Redesigning an antibody against a HicB family antitoxin

The starting design is an antibody Fv that sits across strands, loops and a helix of its target, a HicB family antitoxin from a type II toxin-antitoxin system.

Target sequence: MDVRYTVILEPDAGAFNVIVPALPEVATFGKTPEEALAMAREAIQAVLEDRTAHGEEIPPSDVGTARIETVAISLPAA

Starting design: VH: QVKLQQSGAEFVKAGASVKLSCKTSGYNFTFQQIHWVKQSPGQGLEWIGEIFAAVDFINYNQKFKGKATLTVDKSSSTAYMHLNSLTSEDSAVYYCTSLYAGKMSWGQGTTVTVSS VL: DIELTQSPLSLPVSLGDQASISCTSSQSLLHLIRNNQFHWYLQKPGQSPKLLIYTVSRRASGVPDRFSGSGSGTDFTLKISRVEAADLGIYFCSQLLFRTLTFGGGTKLEIK

Folding the sequences together gives this model.
Amino acid sequence: MDVRYTVILEPDAGAFNVIVPALPEVATFGKTPEEALAMAREAIQAVLEDRTAHGEEIPPSDVGTARIETVAISLPAA
Amino acid sequence: QVKLQQSGAEFVKAGASVKLSCKTSGYNFTFQQIHWVKQSPGQGLEWIGEIFAAVDFINYNQKFKGKATLTVDKSSSTAYMHLNSLTSEDSAVYYCTSLYAGKMSWGQGTTVTVSS
Amino acid sequence: DIELTQSPLSLPVSLGDQASISCTSSQSLLHLIRNNQFHWYLQKPGQSPKLLIYTVSRRASGVPDRFSGSGSGTDFTLKISRVEAADLGIYFCSQLLFRTLTFGGGTKLEIK
């Protein structure tokens, strides 16, 4: 069974921290975005296994429950 | 649960070096973020640095650069900290910790006693 | 660097009392949308610190539900609803933001 979770990569001190809103205990990082995503997959798996072993809730997938959009704003000259 | 077993107490003369070990209970050692922490008598806990083998990352507290060197042996699931040029100020209990699956686990500590 | 300040430094109690320990960060730990990597530990005499609460409010395995953690931004609290003898010792908070691990100075929970 597939679950899918949003992953946010935060640049920090020359690396990328992994933030997983559905699993706040995830605490990993990588030196590139690609490495950080690989670490995210491993950390999510470890957290879900730990929660399962302790009878804790596995959150549902958070894909499709929100849209992330950007808008362009032109500020007046200071 | 990650478990960490640290090497035994060290009694050394000032100016010498010591290498402390921290063996983990094997579960995905490379994905454990290993931190080292110093606890001096009457002082709190001081972070020394971290080593994360899966990404070949080492980071030191600036205070301990030049004093401490962190390494790992993946085949034995063991982290090491080398302390050089010891002084009486280095006398402390040294802990290794593992951040894995969101949880921080601690070793039992290694006491280092430096004589003048 | 981020400093964590614990209050009080010593907390004398009677068994069965409620206890509350504060940890204040010199900077907000709310980075992006989360207070990641804020933990509480108990160190009993002659032992290493042991994890009590991780990720602000999640109890570690085997920690009774009379322990609770809360907080956001700069202010974090550990509460013990009914203190037992096994709860005595020194409590530390910690944080890991910007890959720098920092500890509070400790709060000694002791019998009046």
């Amino acid at each position: 069974m597939d679950v899918r979770y949003t992953v946010i990569l935060e640049p920090d001190a020359g690396a990328f921290n992994v933030i997983v809103p559905a699993l706040p205990e995830v605490a990993t990082f990588g030196k590139t975005p690609e490495e950080a995503l690989a670490m995210a997959r491993e950390a999510i798996q470890a957290v879900l296994e730990d929660r399962t072993a302790h009878g804790e809730e596995i959150p549902p997938s958070d894909v499709g429950t929100a849209r992330i959009e950007t808008v362009a704003i032109s500020l007046p000259a200071a | 649960q990650v478990k960490l077993q640290q090497s035994g107490a060290e009694f050394v003369k000032a100016g010498a070096s010591v290498k402390l070990s921290c063996k983990t209970s094997g579960y995905n050692f490379t994905f454990q973020q290993i931190h080292w922490v110093k606890q001096s008598p009457g002082q709190g806990l001081e972070w020394i640095g971290e080593i994360f083998a899966a990404v070949d990352f080492i980071n030191y507290n600036q205070k301990f650069k030049g004093k401490a060197t962190l390494t790992v042996d993946k085949s034995s699931s063991t982290a090491y900290m080398h302390l050089n040029s010891l002084t009486s100020e280095d006398s402390a209990v040294y802990y290794c910790t593992s951040l894995y699956a969101g949880k921080m686990s601690w070793g039992q500590g290694t006491t280092v006693t430096v004589s003048s | 660097d981020i400093e964590l300040t614990q209050s009080p430094l010593s907390l004398p109690v009677s068994l069965g009392d409620q206890a509350s320990i504060s940890c204040t960060s010199s900077q907000s730990l709310l980075h992006l949308i989360r207070n990641n990597q804020f933990h509480w530990y108990l160190q009993k005499p002659g032992q290493s610190p042991k994890l009590l609460i991780y990720t602000v409010s999640r109890r570690a395995s085997g920690v009774p539900d009379r322990f609770s953690g809360s907080g956001s931004g700069t202010d974090f609290t550990l509460k013990i609803s009914r203190v037992e003898a096994a709860d005595l010792g020194i409590y530390f908070c910690s944080q890991l933001l910007f890959r720098t691990l920092t500890f509070g100075g400790g709060t000694k929970l002791e019998i009046k």

Antibody residues carry H: or L: for the heavy or light chain and are numbered sequentially along each; target residues have no prefix. The heavy chain gathers around Phe29 and follows the helix from Glu35 to Asp50. The light chain covers Glu10, Ile19 and the loop around Glu25.

Every structure here, and every gain, loss or tie, is computed rather than measured. Each design mutates the template, meaning the best design so far.

The first design combines H:F52M and L:R34F. H:Phe52 rests on Phe29, while L:Arg34 touches Ile19 and forms a salt bridge with Glu10. Predicted binding is about unchanged, so the template stays. The methionine reaches Phe29 and Met39, and the phenylalanine lies on Ile19 and Pro21, contacts its neighbours give up. The gains and losses may simply cancel.

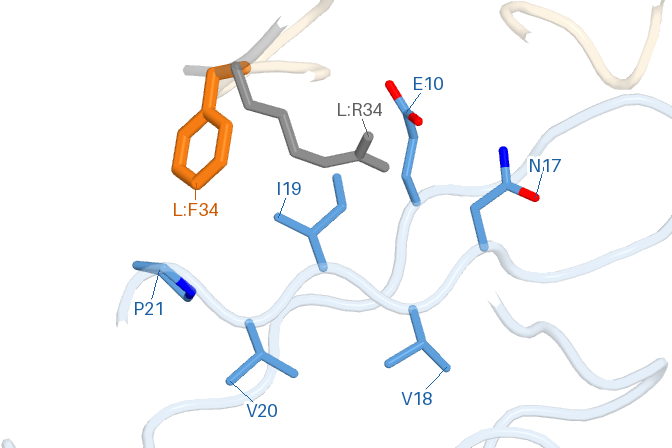
L:R34F near Glu10, Ile19 and Pro21, with the old side chain gray, the new one orange and target residues blue. Throughout, dashed lines are the polar contacts of just the one model drawn; the text follows the consensus of the predictions, so the two can differ.

Next come H:F31R and H:V55H. H:Phe31 lies against Met39 and Glu42, and H:Val55 against Phe29, Glu35 and Met39. The design comes out far behind in the prediction. Arginine pairs with Glu42 but leaves Met39, while histidine keeps valine's contacts and adds a hydrogen bond to the Phe29 backbone. Polar side chains may suit the greasy surface around Met39 poorly, though either mutation could be responsible.

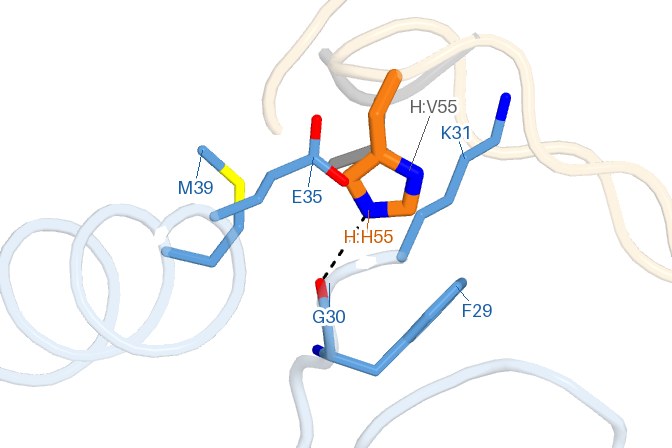
H:V55H with Phe29, Lys31, Glu35 and Met39.

L:N35D alters an asparagine with no lasting hold on the target. The prediction is level with the template. Aspartate finds no partner either, which probably explains why its charge matters so little.

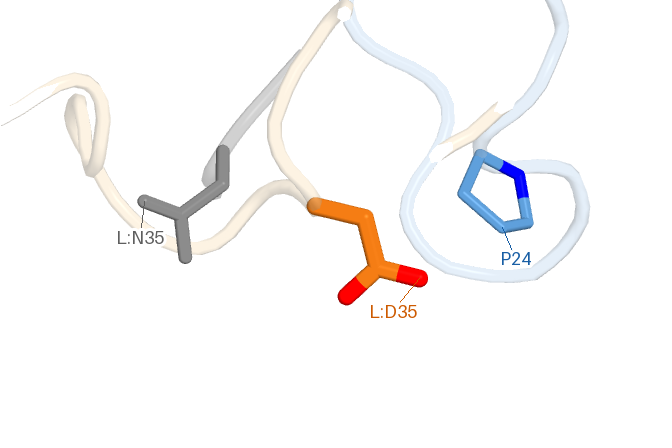
L:N35D shown with Pro24.

H:N28S and L:S61P replace an asparagine that stays off the target and a serine that grazes His54. Together they are predicted to boost binding, and both enter the template. The new serine also stays clear, but proline settles against His54. Its ring may add contact surface and stiffen the loop, although neither mutation is tested alone.

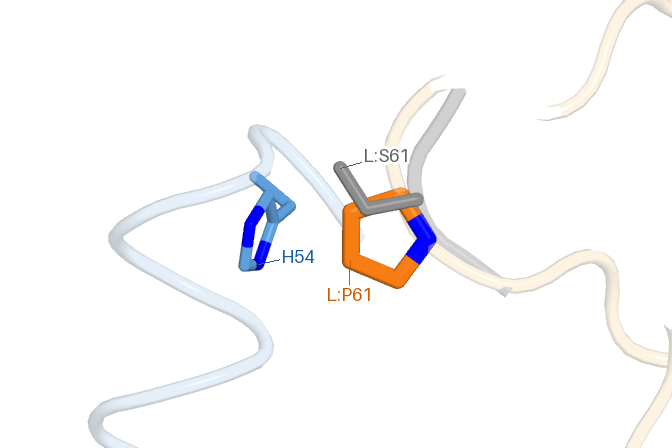
L:S61P beside His54.

H:F31K replaces the ring on Met39 and Glu42, and L:N36W replaces an asparagine on Pro24. This pair is predicted to diminish binding. Tryptophan still meets Pro24, while lysine, like arginine earlier, gains a salt bridge to Glu42 and loses Met39. H:Tyr100 also loses a hydrogen bond to Glu42. The repeated pattern suggests that a charge pair is a poor trade for this hydrophobic contact.

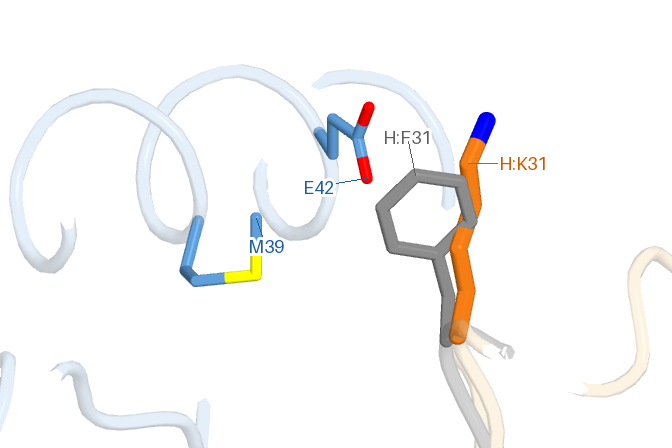
H:F31K with Met39 and Glu42.

Another design joins H:G102L with L:I33V. H:Gly102 only brushes Glu25 and Val47, and L:Ile33 touches Pro21. In the prediction it falls far behind. Valine shifts to Ile19, and leucine engages Glu25 and Ala27, but neighbouring H:Ala101 loses Ala46 and Val47. A side chain in place of glycine may pull this loop away from the helix.

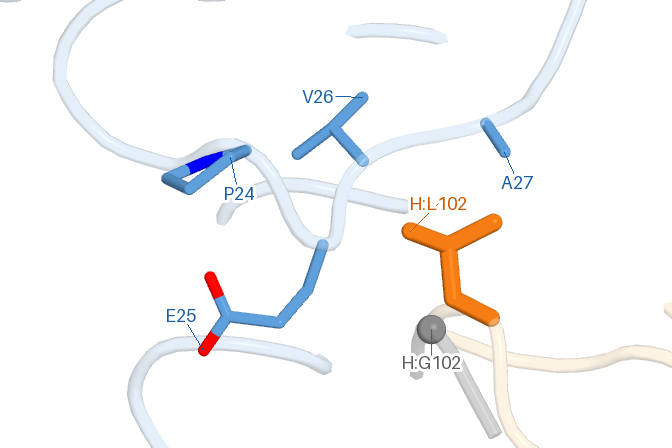
H:G102L beside the loop from Pro24 to Ala27.

H:F52L and H:G102T change the ring on Phe29 and that same glycine near Glu25. They are predicted to diminish binding sharply. The complex cannot be modelled reliably, so its contacts offer no explanation.

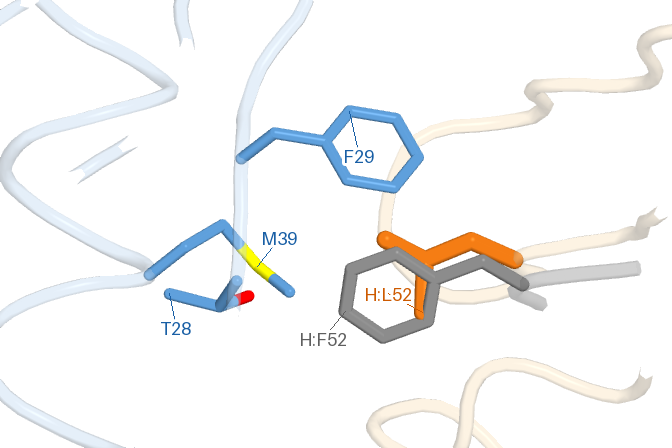
H:F52L with Thr28, Phe29 and Met39.

H:F57W enlarges another ring on Phe29, while L:T55V replaces a threonine on Pro24 and Glu25. The design comes out ahead in the prediction and becomes the template. Tryptophan keeps Phe29 and extends over Gly14, Ala15 and Lys31, whereas valine retains only Glu25. The broader ring plausibly outweighs some contacts lost elsewhere, though valine may contribute too.

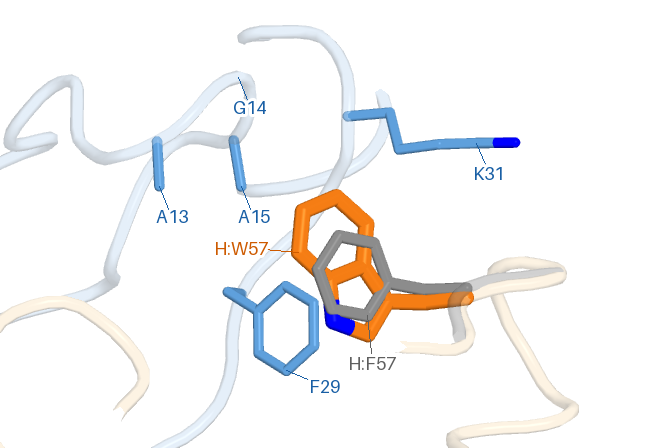
H:F57W with Gly14, Ala15, Phe29 and Lys31.

L:Y54F removes a hydroxyl from a ring on Glu25, and L:F98Y adds one to a ring just within reach of Asp12. Predicted binding hardly moves, and neither is kept. Phenylalanine stays on Glu25 and tyrosine leans on Asp12, suggesting that neither hydroxyl is decisive.

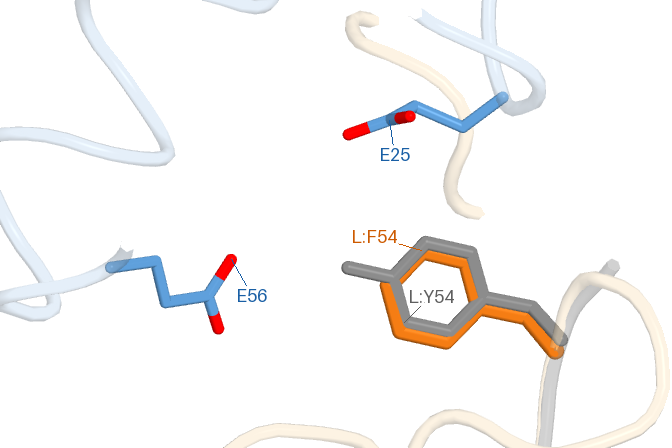
L:Y54F with Glu25 and Glu56.

H:F31M and H:G102Q revisit the ring on Met39 and Glu42 and the glycine near Glu25. The prediction puts this design far behind. Methionine preserves both of the ring's contacts. Glutamine meets Glu25 and Ala27, but H:Ala101 leaves Ala46 and L:Gln37 loses its hydrogen bond to the Pro24 backbone, making the glycine replacement the likelier cause.

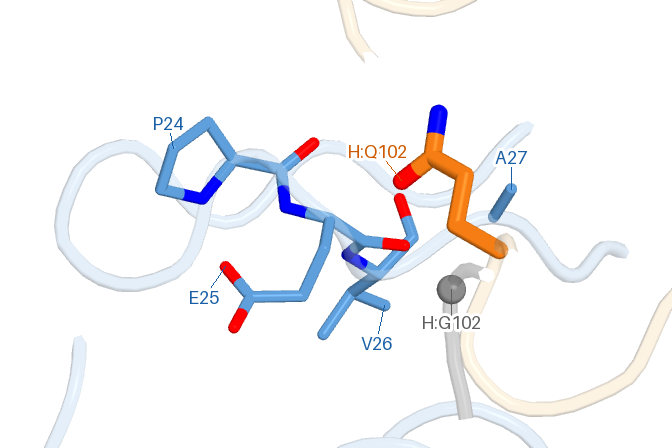
H:G102Q with Pro24, Glu25, Val26 and Ala27.

L:R58K and L:R99F replace two arginines. The first pairs with Glu56 close to the like-charged Arg51, and the second lies on Ala13 and Phe29. The result is a predicted tie, leaving the template as it is. Lysine bridges to Glu25 and Glu56, and phenylalanine adds Asp12, Ala15 and Asn17. The contacts do not explain why these additions bring no gain.

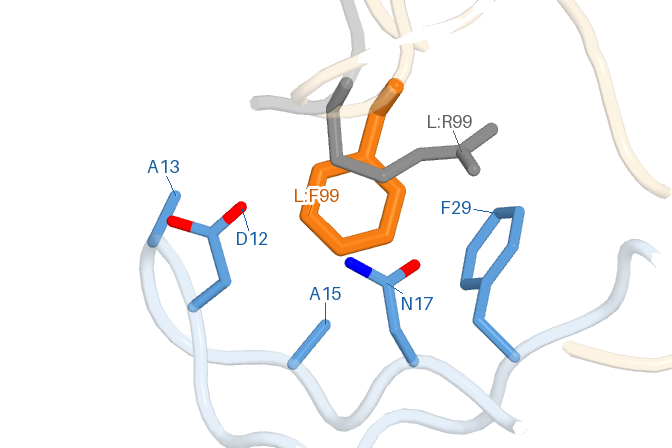
L:R99F with Asp12, Ala13, Ala15, Asn17 and Phe29.

L:R58K, at the arginine paired with Glu56, returns with L:N36D, at an asparagine now skimming Pro24. Predicted binding holds steady, and neither is adopted. Aspartate rests on Pro24, and lysine again reaches both glutamates. It also remains near Arg51, where repulsion may limit any benefit.

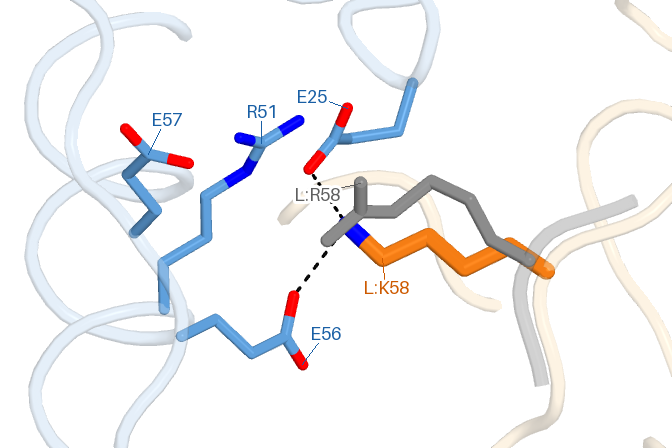
L:R58K among Glu25, Arg51 and Glu56.

H:G102L is now paired with L:R58Q, changing the glycine by Glu25 and Val47 and the arginine on Glu56. The pair is predicted to diminish binding greatly. Glutamine has no stable contact, and leucine presses on Glu25 while other residues lose contacts with Ala46, Pro24 and Glu25. Loop distortion again seems likely, perhaps compounded by the missing salt bridge.

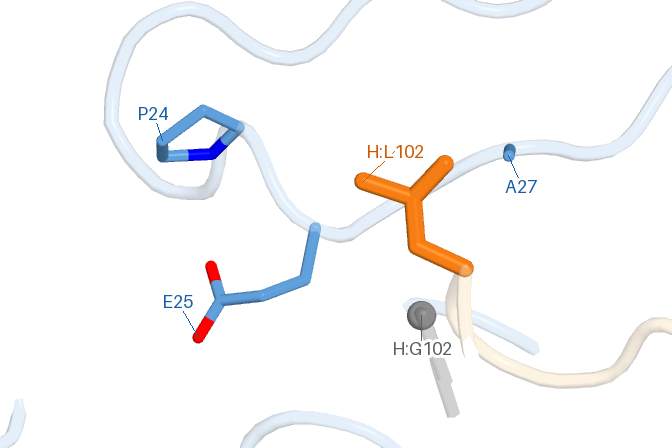
H:G102L with Pro24, Glu25 and Ala27.

H:E50M replaces a glutamate that scarcely reaches Phe29. This single mutation is predicted to boost binding and joins the template. Methionine fits against Phe29, H:Val55 gains contact with Gly30 and Lys31, and L:Arg99 gains a hydrogen bond to the Asp12 backbone. Burying a charge is costly, so a flexible nonpolar chain probably suits the space beside this aromatic ring better.

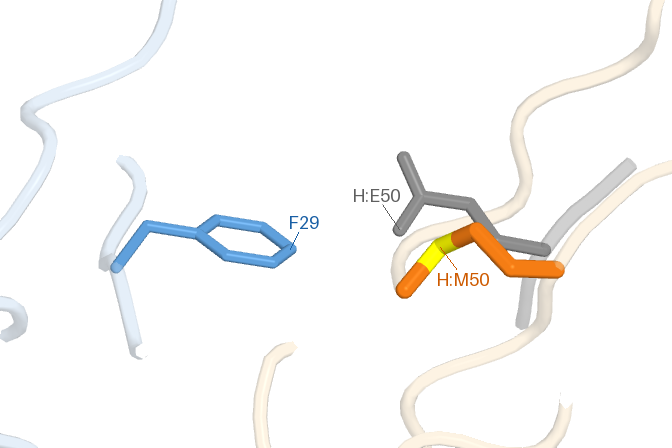
H:E50M beside Phe29.

L:Y54N and L:R99M remove the ring on Glu25 and an arginine that now bonds with Asp12 and Asn17 while lying on Phe29. The design comes out roughly even in the prediction and is set aside. Asparagine hardly reaches Glu25, and methionine keeps only Phe29. The lost polar bonds may be worth little, since water competes for the same groups.

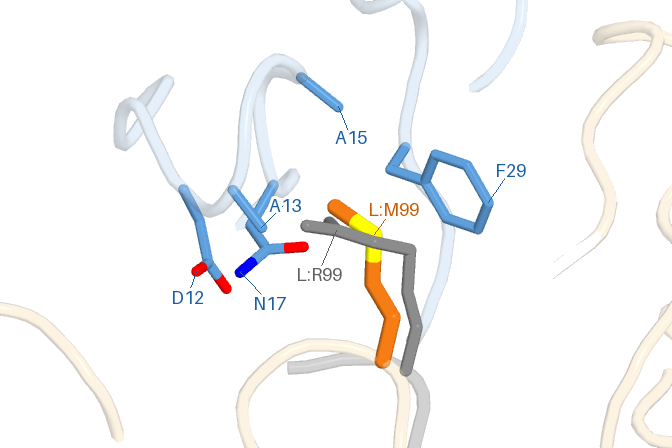
L:R99M with Asp12, Asn17 and Phe29.

H:K103R changes the lysine that forms a salt bridge with Asp50. No real difference in binding is predicted, so lysine stays. Arginine makes the same bridge and appears to be an equivalent partner.

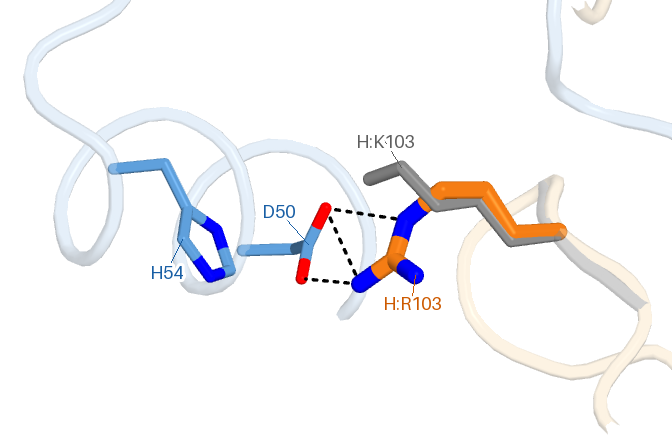
H:K103R with Asp50 and His54.

H:K103Y removes the charge facing Asp50, and L:L96R replaces a leucine in faint contact with Ala27. The prediction shows little change, and the template stands. Tyrosine lies against Asp50 and hydrogen-bonds to it, arginine meets Ala27, and H:Tyr100 bonds to Glu42. These contacts may make up for the salt bridge.

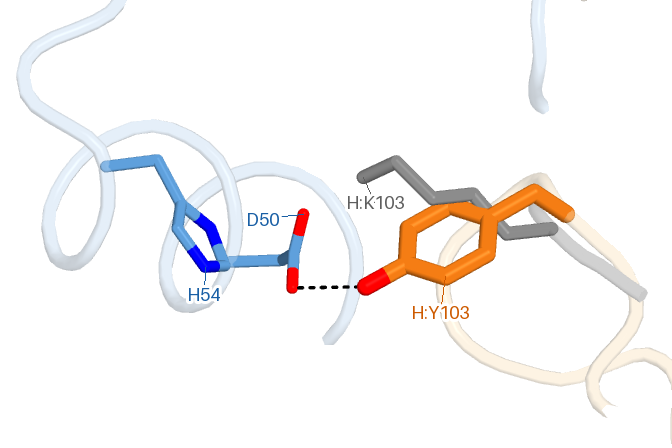
H:K103Y beside Asp50 and His54.

H:D56L and H:G102S alter an aspartate at the edge of Lys31 and the glycine near Glu25 and Val47. This design lands far behind in the prediction. Leucine still only grazes Lys31, while serine moves onto Glu25 and L:Tyr54 loses it. Even a small side chain may crowd this spot, or the loop may need a backbone shape that glycine adopts most easily.

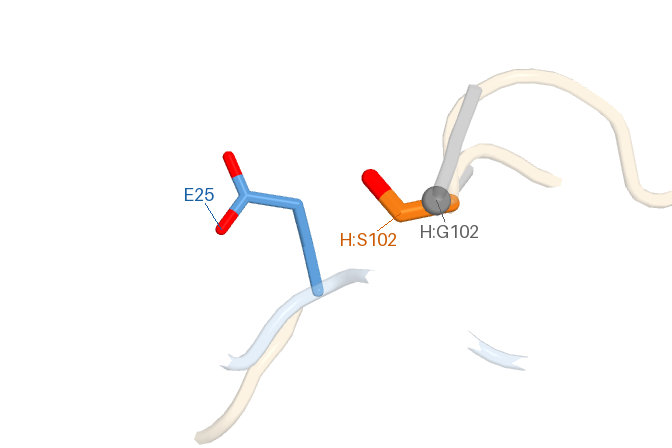
H:G102S beside Glu25.

The best design overall carries H:N28S, H:E50M, H:F57W, L:T55V and L:S61P. It comes out far ahead of the start in the prediction, with a confidently modelled interface.

Final design: VH: QVKLQQSGAEFVKAGASVKLSCKTSGYSFTFQQIHWVKQSPGQGLEWIGMIFAAVDWINYNQKFKGKATLTVDKSSSTAYMHLNSLTSEDSAVYYCTSLYAGKMSWGQGTTVTVSS VL: DIELTQSPLSLPVSLGDQASISCTSSQSLLHLIRNNQFHWYLQKPGQSPKLLIYVVSRRAPGVPDRFSGSGSGTDFTLKISRVEAADLGIYFCSQLLFRTLTFGGGTKLEIK

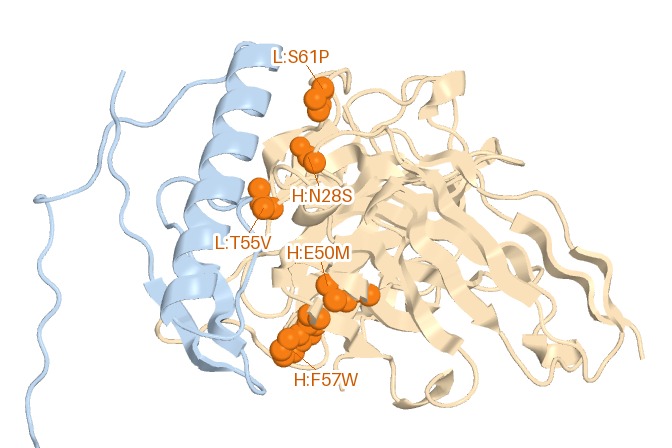
The whole final complex, with the target pale blue, the antibody pale orange and the mutated side chains as orange spheres.

Against this target, the predictions favor a hydrophobic cluster around Phe29, built from H:Met50, H:Phe52, H:Val55 and the broad ring of H:Trp57. Trading the acid at H:50 for methionine is the only gain tied to a single mutation. Along the helix, the predictions favor a nonpolar ring at H:31 against Met39, H:Tyr100 and H:Ala101 seated on Ala46, and probably proline at L:61 against His54.

The polar contacts look more forgiving. Lysine, arginine or tyrosine at H:103 can face Asp50, either arginine or lysine at L:58 can pair with Glu56, and L:99 tolerates varied side chains that reach Phe29. The predictions argue against positive charge at H:31 and, most consistently, against replacing H:Gly102. Although always paired with another mutation, every replacement of that glycine, even serine, accompanies a large drop in predicted binding.